# Editing a nanobody against CusF

The target was the bacterial Cu and Ag efflux protein CusF.

Target sequence: MQFTHTLLKALAIACISAAALAQTALPYTDGEVRKVDLSAQKITLKHGEIKNLEMPPMSMVFQVKNPALLEKIKAGDKVKFTAEQIGSALVVTDIQPAP

Starting nanobody, numbered sequentially rather than by an antibody scheme: EVQLLESGGGEVQPGGSLRLSCAASGFTVRNVNLSWYRQAPGKQREWVSVIDSDGDTHYAESVKGRFTISRDNAKNTLYLQMSSLRAEDTAVYYCAKHDGPFVTFTRYWGQGTLVTVKP

Folding the sequences together gives this model.
């Protein structure tokens, strides 16, 4: 009886782990910072293809909801970032320098 | 009101050429992000080419070297010159305007123009 109970618990844990592994991280996109507007929490990026948005290379303005992401970012910087569409807004979800 | 009107589609033999036009109204084509997308039967719409707000051009790998995007600011028109056409280029082609410099992600689409490359 203990063997069967232990096996069912292991299967439940494995199923949860498999579901967690099914989550897809957003792909990183290369870009160059054109402008940072800290007061508006916006950043202008000249970016490469954003695959999760079917968006070709271009320059666009993005919302940044976490202003801490912008603390080490300035115009002219080369970066890599993730983005998604939330409602009608383009939102940077992660951004970091890319030497 | 933003409007985009594609023209120039038609039937062509493999290896042939076509020039697509996209007449724009309600905005000027200068310094905006403009692109061509295509949708083949049973497939998702995909970007093909872009001319960005800086005037830089980019191409999807499947068309690089065969297609050329350009714009004529005086005519307020976007073009796609297609050469060395293949059967897999058969699709409805759409021009699109991307909002910018605003944070709103809205793509404005034309009605599309059909390109058929006969086998």
């Amino acid at each position: 009886m203990q063997f069967t109970h232990t096996l069912l618990k292991a299967l439940a844990i494995a199923c949860i782990s498999a579901a967690a592994l099914a989550q897809t991280a957003l792909p990183y996109t290369d870009g160059e910072v054109r402008k940072v507007d800290l007061s508006a929490q916006k950043i202008t990026l000249k970016h490469g293809e954003i695959k999760n948005l079917e968006m070709p290379p271009m320059s666009m303005v993005f919302q940044v909801k976490n202003p801490a992401l912008l603390e080490k970012i300035k115009a002219g910087d080369k970066v890599k970032f993730t983005a998604e569409q939330i409602g009608s807004a383009l939102v940077v979800t992660d951004i970091q320098p890319a030497p | 009101e933003v409007q985009l009107l594609e023209s120039g589609g038609g039937e062509v033999q493999p290896g042939g050429s076509l020039r697509l036009s996209c007449a724009a109204s309600g905005f000027t084509v200068r310094n905006v992000n403009l692109s061509w997308y295509r949708q083949a039967p049973g497939k998702q719409r995909e970007w093909v080419s872009v001319i960005d707000s800086d005037g830089d051009t980019h191409y999807a790998e499947s068309v690089k070297g065969r297609f050329t995007i350009s714009r004529d600011n005086a005519k307020n028109t976007l073009y796609l010159q297609m050469s060395s056409l293949r059967a897999e280029d058969t699709a409805v082609y759409y021009c699109a305007k991307h909002d910018g410099p605003f944070v709103t992600f809205t793509r404005y689409w034309g009605q599309g123009t059909l390109v058929t490359v006969k086998p």

Every structure and every change in binding described here was predicted, not measured.

## 1. p.Asn33Tyr

When it came to p.Asn33Tyr in CDR1, predicted binding got worse than that of the starting design, the first reference. Binder Asn33 had rested against target Met58 and hydrogen-bonded to the backbone of target Ser59. Tyrosine kept the Met58 contact but lost the bond, suggesting that a short amide suited this spot better than a long ring. New salt bridges to target Glu54 did not compensate.

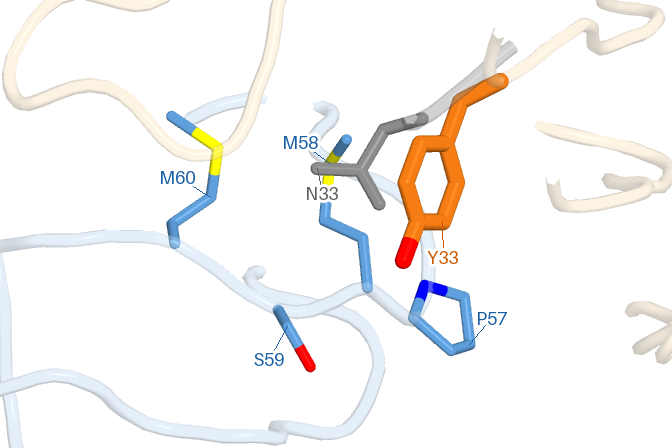
The p.Asn33Tyr edit, with the old side chain in gray, the new one in orange and target Pro57 to Met60 in blue. Here and below, any dashes link polar atoms that lie close in one sampled model; the text goes by what most predictions agree on, which may be fewer bonds.

## 2. p.Asn33Phe

The p.Asn33Phe change seemed to hurt predicted binding. Phenylalanine also touched target Met58, but its side chain had no polar group to offer the Ser59 backbone, and the binder shifted on the target. As with tyrosine, binder Trp47, Val50 and Asp52 each lost a contact, so the ring's bulk probably disturbed more than its own site.

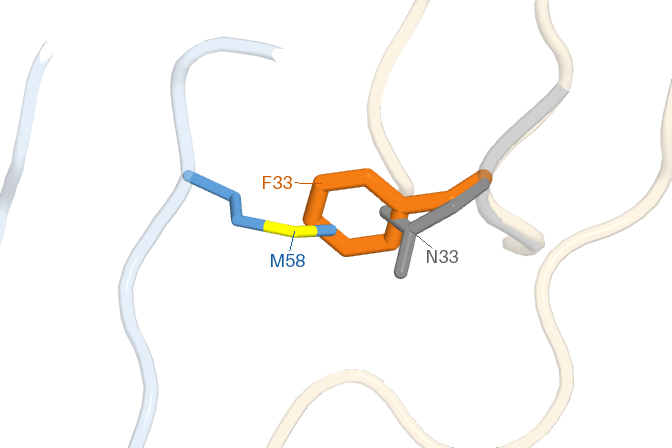
The p.Asn33Phe edit beside target Met58, with the old binder laid onto the new pose.

## 3. p.Val50Met

The binder was modified through p.Val50Met in CDR2, and its computed affinity fell sharply. Valine had lain against target Pro56 and Pro57, whereas methionine traded Pro57 for Met58. Hydrogen bonds from binder Asn33 to target Ser59 and from binder Trp47 to target Glu49 disappeared too. A compact side chain probably let the two prolines sit close without crowding their neighbours.

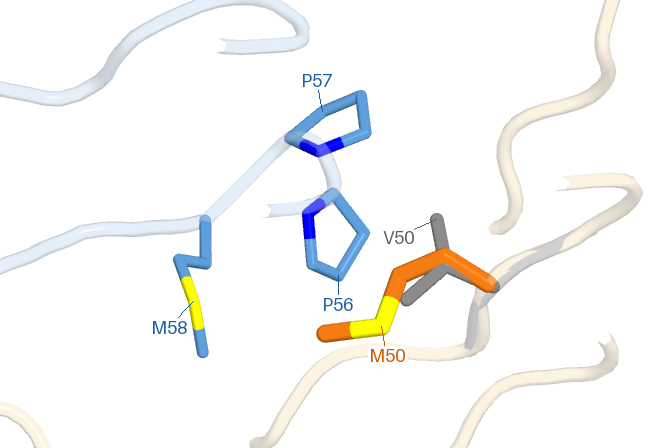
The p.Val50Met edit with target Pro56, Pro57 and Met58, the old binder laid onto the new pose.

## 4. p.Phe105Tyr

When p.Phe105Tyr was applied to CDR3, predicted binding went up, and this mutant became the reference. Tyrosine preserved the ring's contacts with target Met55, Gln85 and Leu90, along with the backbone-to-backbone hydrogen bond to target Ser88. It also reached target Met60, while binder Tyr37 settled against target Glu54. No new hydrogen bond appeared for the hydroxyl, so the benefit may have come from fuller packing.

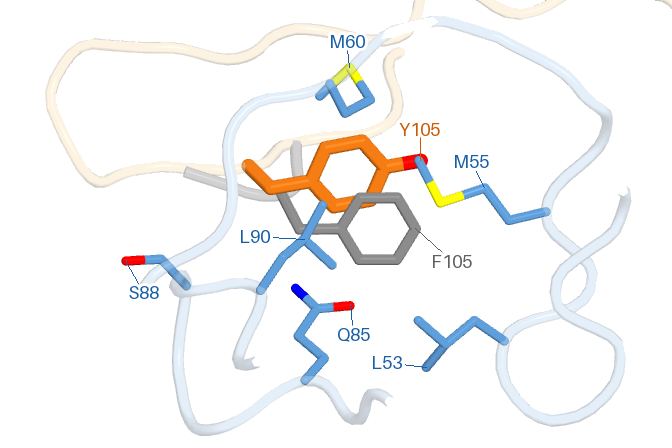
The p.Phe105Tyr edit among target Met55, Met60, Gln85, Ser88 and Leu90.

## 5. p.Phe102Gly

For the p.Phe102Gly mutant, the modelled strength of binding grew, and the edit joined Tyr105 in the reference. This CDR3 phenylalanine had made no lasting contact, and glycine only grazed target Val61. Next door, however, binder Val103 gained packing against target Lys42, Val61 and Phe62, although binder Thr104 eased away from target Ser88. Removing an idle, bulky ring may have let the loop settle more comfortably.

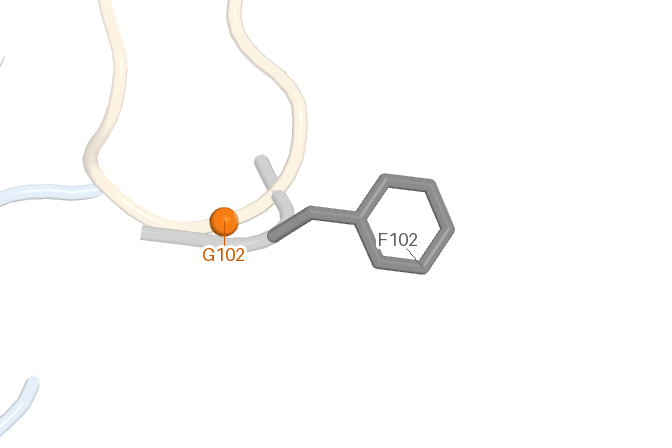
The p.Phe102Gly edit, with no target residue near enough to be drawn.

## 6. p.His98Tyr

The predicted effect of p.His98Tyr on affinity was detrimental. Both residues at this CDR3 position lay against target Pro56 and Met58, so the local contacts did not explain the result. Further along, binder Val103 lost touch with target Val61, Phe62 and Gln63, hinting that the larger ring had displaced the loop.

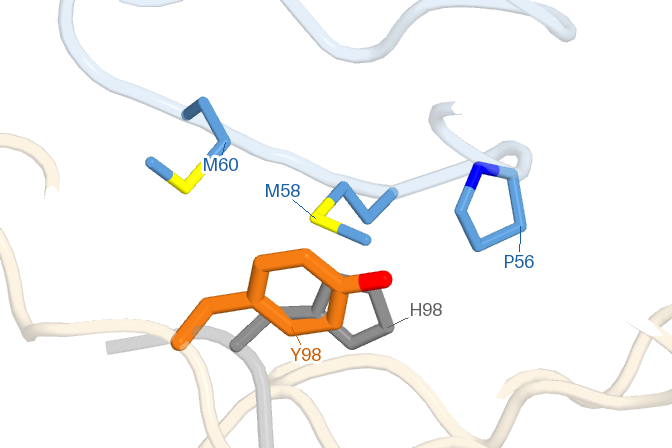
The p.His98Tyr edit near target Pro56, Met58 and Met60.

## 7. p.Thr104Ile

As for p.Thr104Ile in CDR3, predicted binding stayed about where it was, and the reference kept threonine. That residue had only brushed target Ser88, while isoleucine packed against both Ser88 and Ala89. These small target residues perhaps offered too little nonpolar surface to reward a more hydrophobic partner.

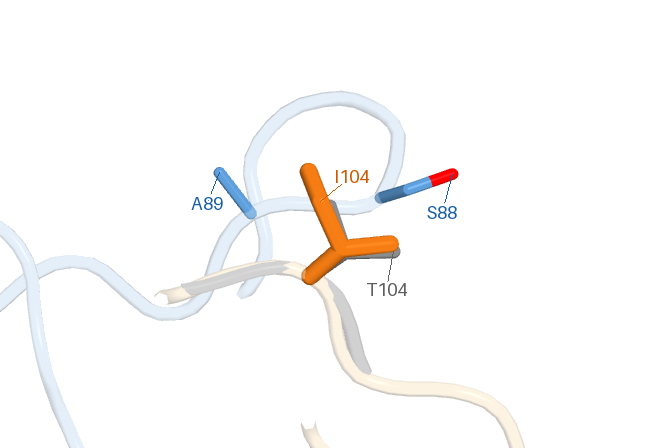
The p.Thr104Ile edit beside target Ser88 and Ala89.

## 8. p.Gly100Phe

The p.Gly100Phe change appeared to weaken modelled binding. In CDR3, glycine had scarcely reached target Met60, and phenylalanine made fuller contact with Met60 and Val61. Meanwhile, binder Val103 lost its packing on target Val61 and Phe62 and its backbone hydrogen bond with target Leu90. The ring seemed to have won its place at the expense of the loop's existing fit.

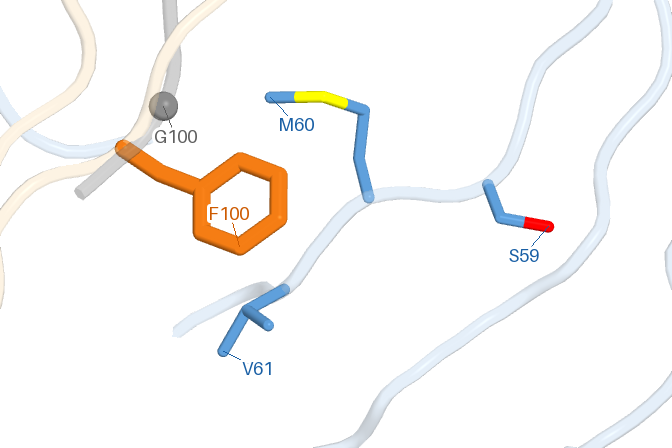
The p.Gly100Phe edit alongside target Ser59, Met60 and Val61.

## 9. p.Asn33Phe

Through p.Asn33Phe the binder was modified again, now with Gly102 and Tyr105 present, and its predicted affinity fell. The ring touched target Met58 and Ser59 but could not replace the hydrogen bond to the Ser59 backbone. Binder Asp52 also lost its contacts with target Lys46 and Met58, and binder Trp47 its backbone bond to target Glu54. The preference for asparagine thus held in both backgrounds.

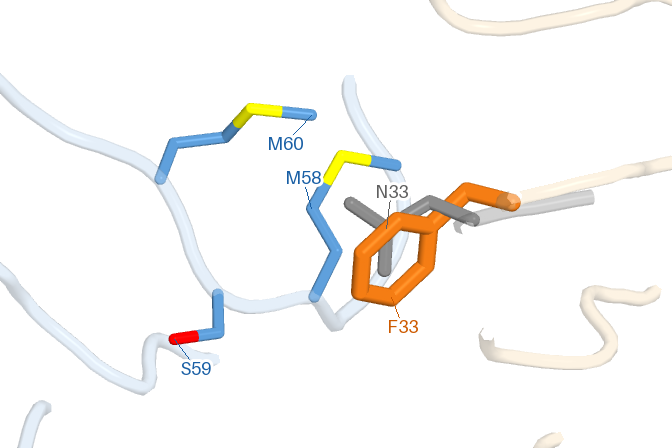
The p.Asn33Phe edit near target Met58, Ser59 and Met60.

## 10. p.Ser35Phe

Once p.Ser35Phe was applied to CDR1, computed binding went down steeply. Serine had sat at the very edge of target Pro56, and phenylalanine pressed against both Pro56 and Met58. Binder Val50 lost its own contact with that proline, and binder Tyr37 and Trp47 each lost a hydrogen bond with target Glu54. The ring probably acted as a wedge where there was room only for something small.

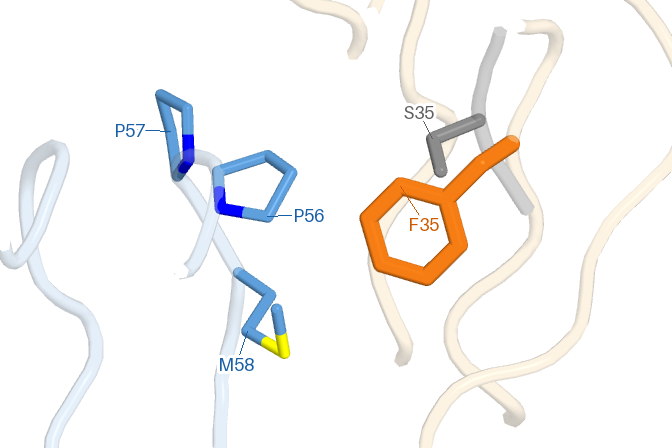
The p.Ser35Phe edit with target Pro56, Pro57 and Met58.

## 11. p.Gly102Asn

For the p.Gly102Asn mutant, the expected strength of binding persisted, and glycine stayed in the reference. A glancing contact with target Val61 gave way to an equally faint one with target Lys42. Since asparagine did about as well here, the earlier gain probably owed more to removing phenylalanine than to glycine's unusual flexibility.

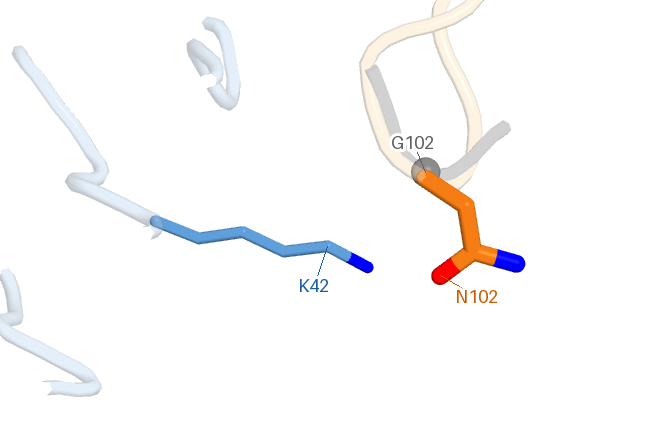
The p.Gly102Asn edit near target Lys42.

## 12. p.Pro101Asp

The computed effect of p.Pro101Asp on affinity was beneficial, and this CDR3 edit entered the reference. Proline had no stable target contact, whereas aspartate made a backbone hydrogen bond with target Lys42. Binder Gly102 and Val103 gained backbone hydrogen bonds with target Gln63 and Ser88, respectively, and binder Thr104 returned to Ser88. Val103 gave up its packing on target Lys42, Val61 and Phe62.

Proline restricts the backbone and lacks an amide hydrogen, so replacing it may have allowed a better hydrogen-bonded loop. No new salt bridge appeared, leaving the role of the charge uncertain.

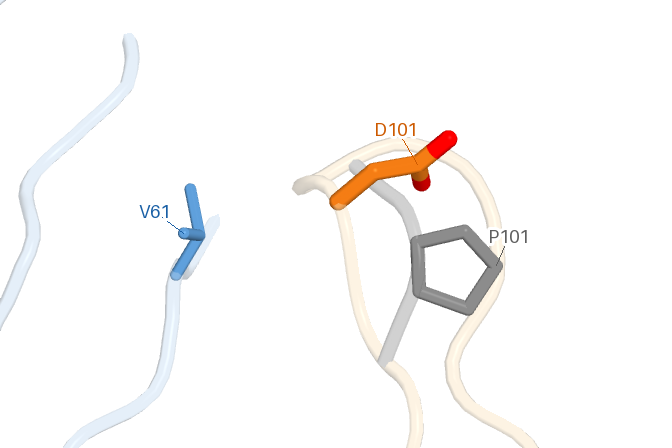
The p.Pro101Asp edit near target Val61.

## 13. p.Asp54Ala

When it came to p.Asp54Ala in CDR2, predicted binding remained much the same, and the edit was not kept. Aspartate had formed salt bridges with target Arg34 and Lys46. Alanine lost both, and the bridge from binder Asp52 to target Lys46 went too. Such ion pairs may have added little overall, because charged groups give up favorable interactions with water to form them.

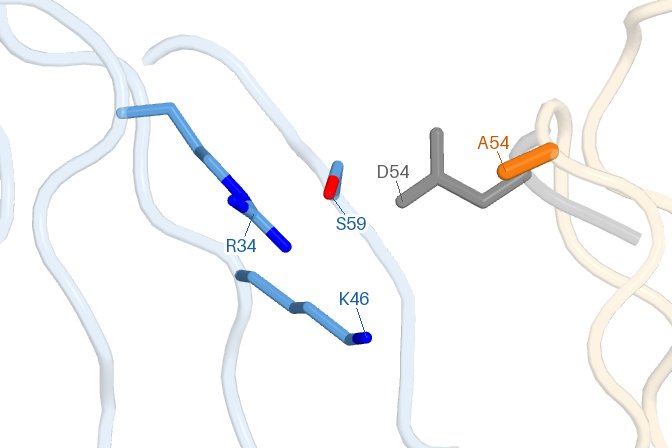
The p.Asp54Ala edit with target Arg34, Lys46 and Ser59.

## 14. p.Asp99Trp

The p.Asp99Trp change seemed to do little to predicted binding, so the reference stood. Despite its size, tryptophan merely skimmed target Met60, as the CDR3 aspartate had. A large hydrophobic side chain usually needs to be buried to help, and this one apparently found no pocket.

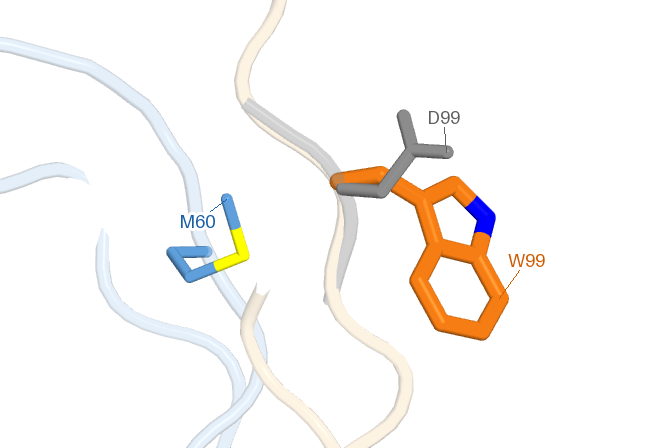
The p.Asp99Trp edit near target Met60.

## 15. p.His58Asn

With the binder modified through p.His58Asn in CDR2, its modelled affinity held steady, and histidine was retained. Both side chains rested against target Pro57. The smaller amide appeared sufficient for this contact, suggesting that an aromatic ring was not required.

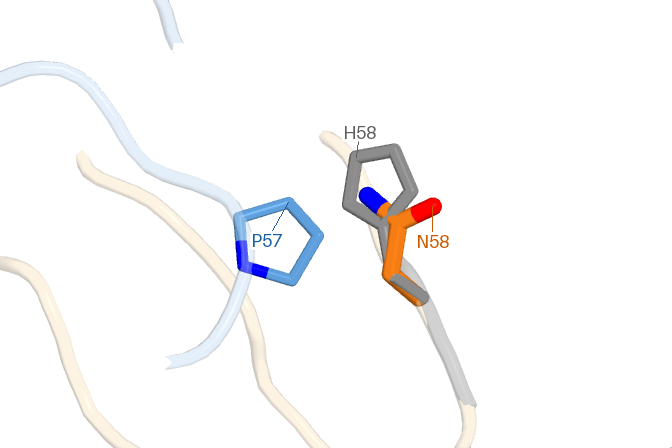
The p.His58Asn edit beside target Pro57.

## 16. p.Thr104Tyr

When p.Thr104Tyr was applied to CDR3, predicted binding stayed flat, leaving the reference unchanged. Tyrosine lay against target Ser88 just as threonine had, while binder Gly102 lost its backbone hydrogen bond with target Gln63. Together with the isoleucine mutant, this suggested a tolerant position where extra bulk earned nothing.

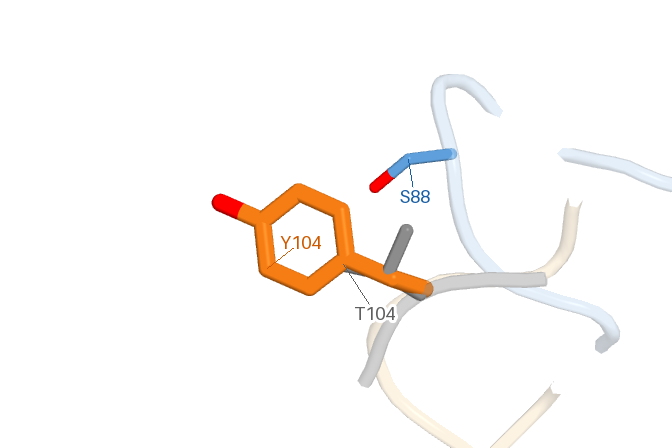
The p.Thr104Tyr edit beside target Ser88.

## What the predictions favored

The best design combined p.Pro101Asp, p.Phe102Gly and p.Phe105Tyr, all in CDR3. Its predicted binding was far better than that of the start, and its interface was modelled with confidence.

Final sequence: EVQLLESGGGEVQPGGSLRLSCAASGFTVRNVNLSWYRQAPGKQREWVSVIDSDGDTHYAESVKGRFTISRDNAKNTLYLQMSSLRAEDTAVYYCAKHDGDGVTYTRYWGQGTLVTVKP

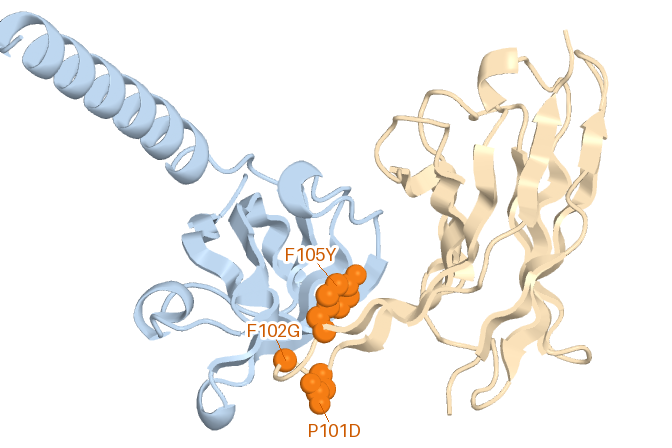
The whole final complex, with the target in pale blue, the binder in pale orange and side chains that differ from the start as orange spheres.

The predictions favored a close fit around the target stretch from Glu54 to Met60. On the binder, that meant a short polar Asn33 for the target Ser59 backbone, a small Ser35, a compact hydrophobic Val50 against the target's two prolines, and histidine rather than tyrosine at 98. Binder Tyr37, Trp47 and Arg107 supplied hydrogen bonds around target Glu54, although they were never edited.

In CDR3, the predictions favored Tyr105 against target Met55, Met60 and Leu90, aspartate over proline at 101, and glycine or asparagine over phenylalanine at 102. Binder positions 54, 58, 99 and 104 tolerated the replacements tried without benefiting from them. The edits to avoid were those that added bulk at binder positions 33, 98 and 100, and above all at 35 and 50, where larger side chains still touched the target but cost their neighbours established contacts.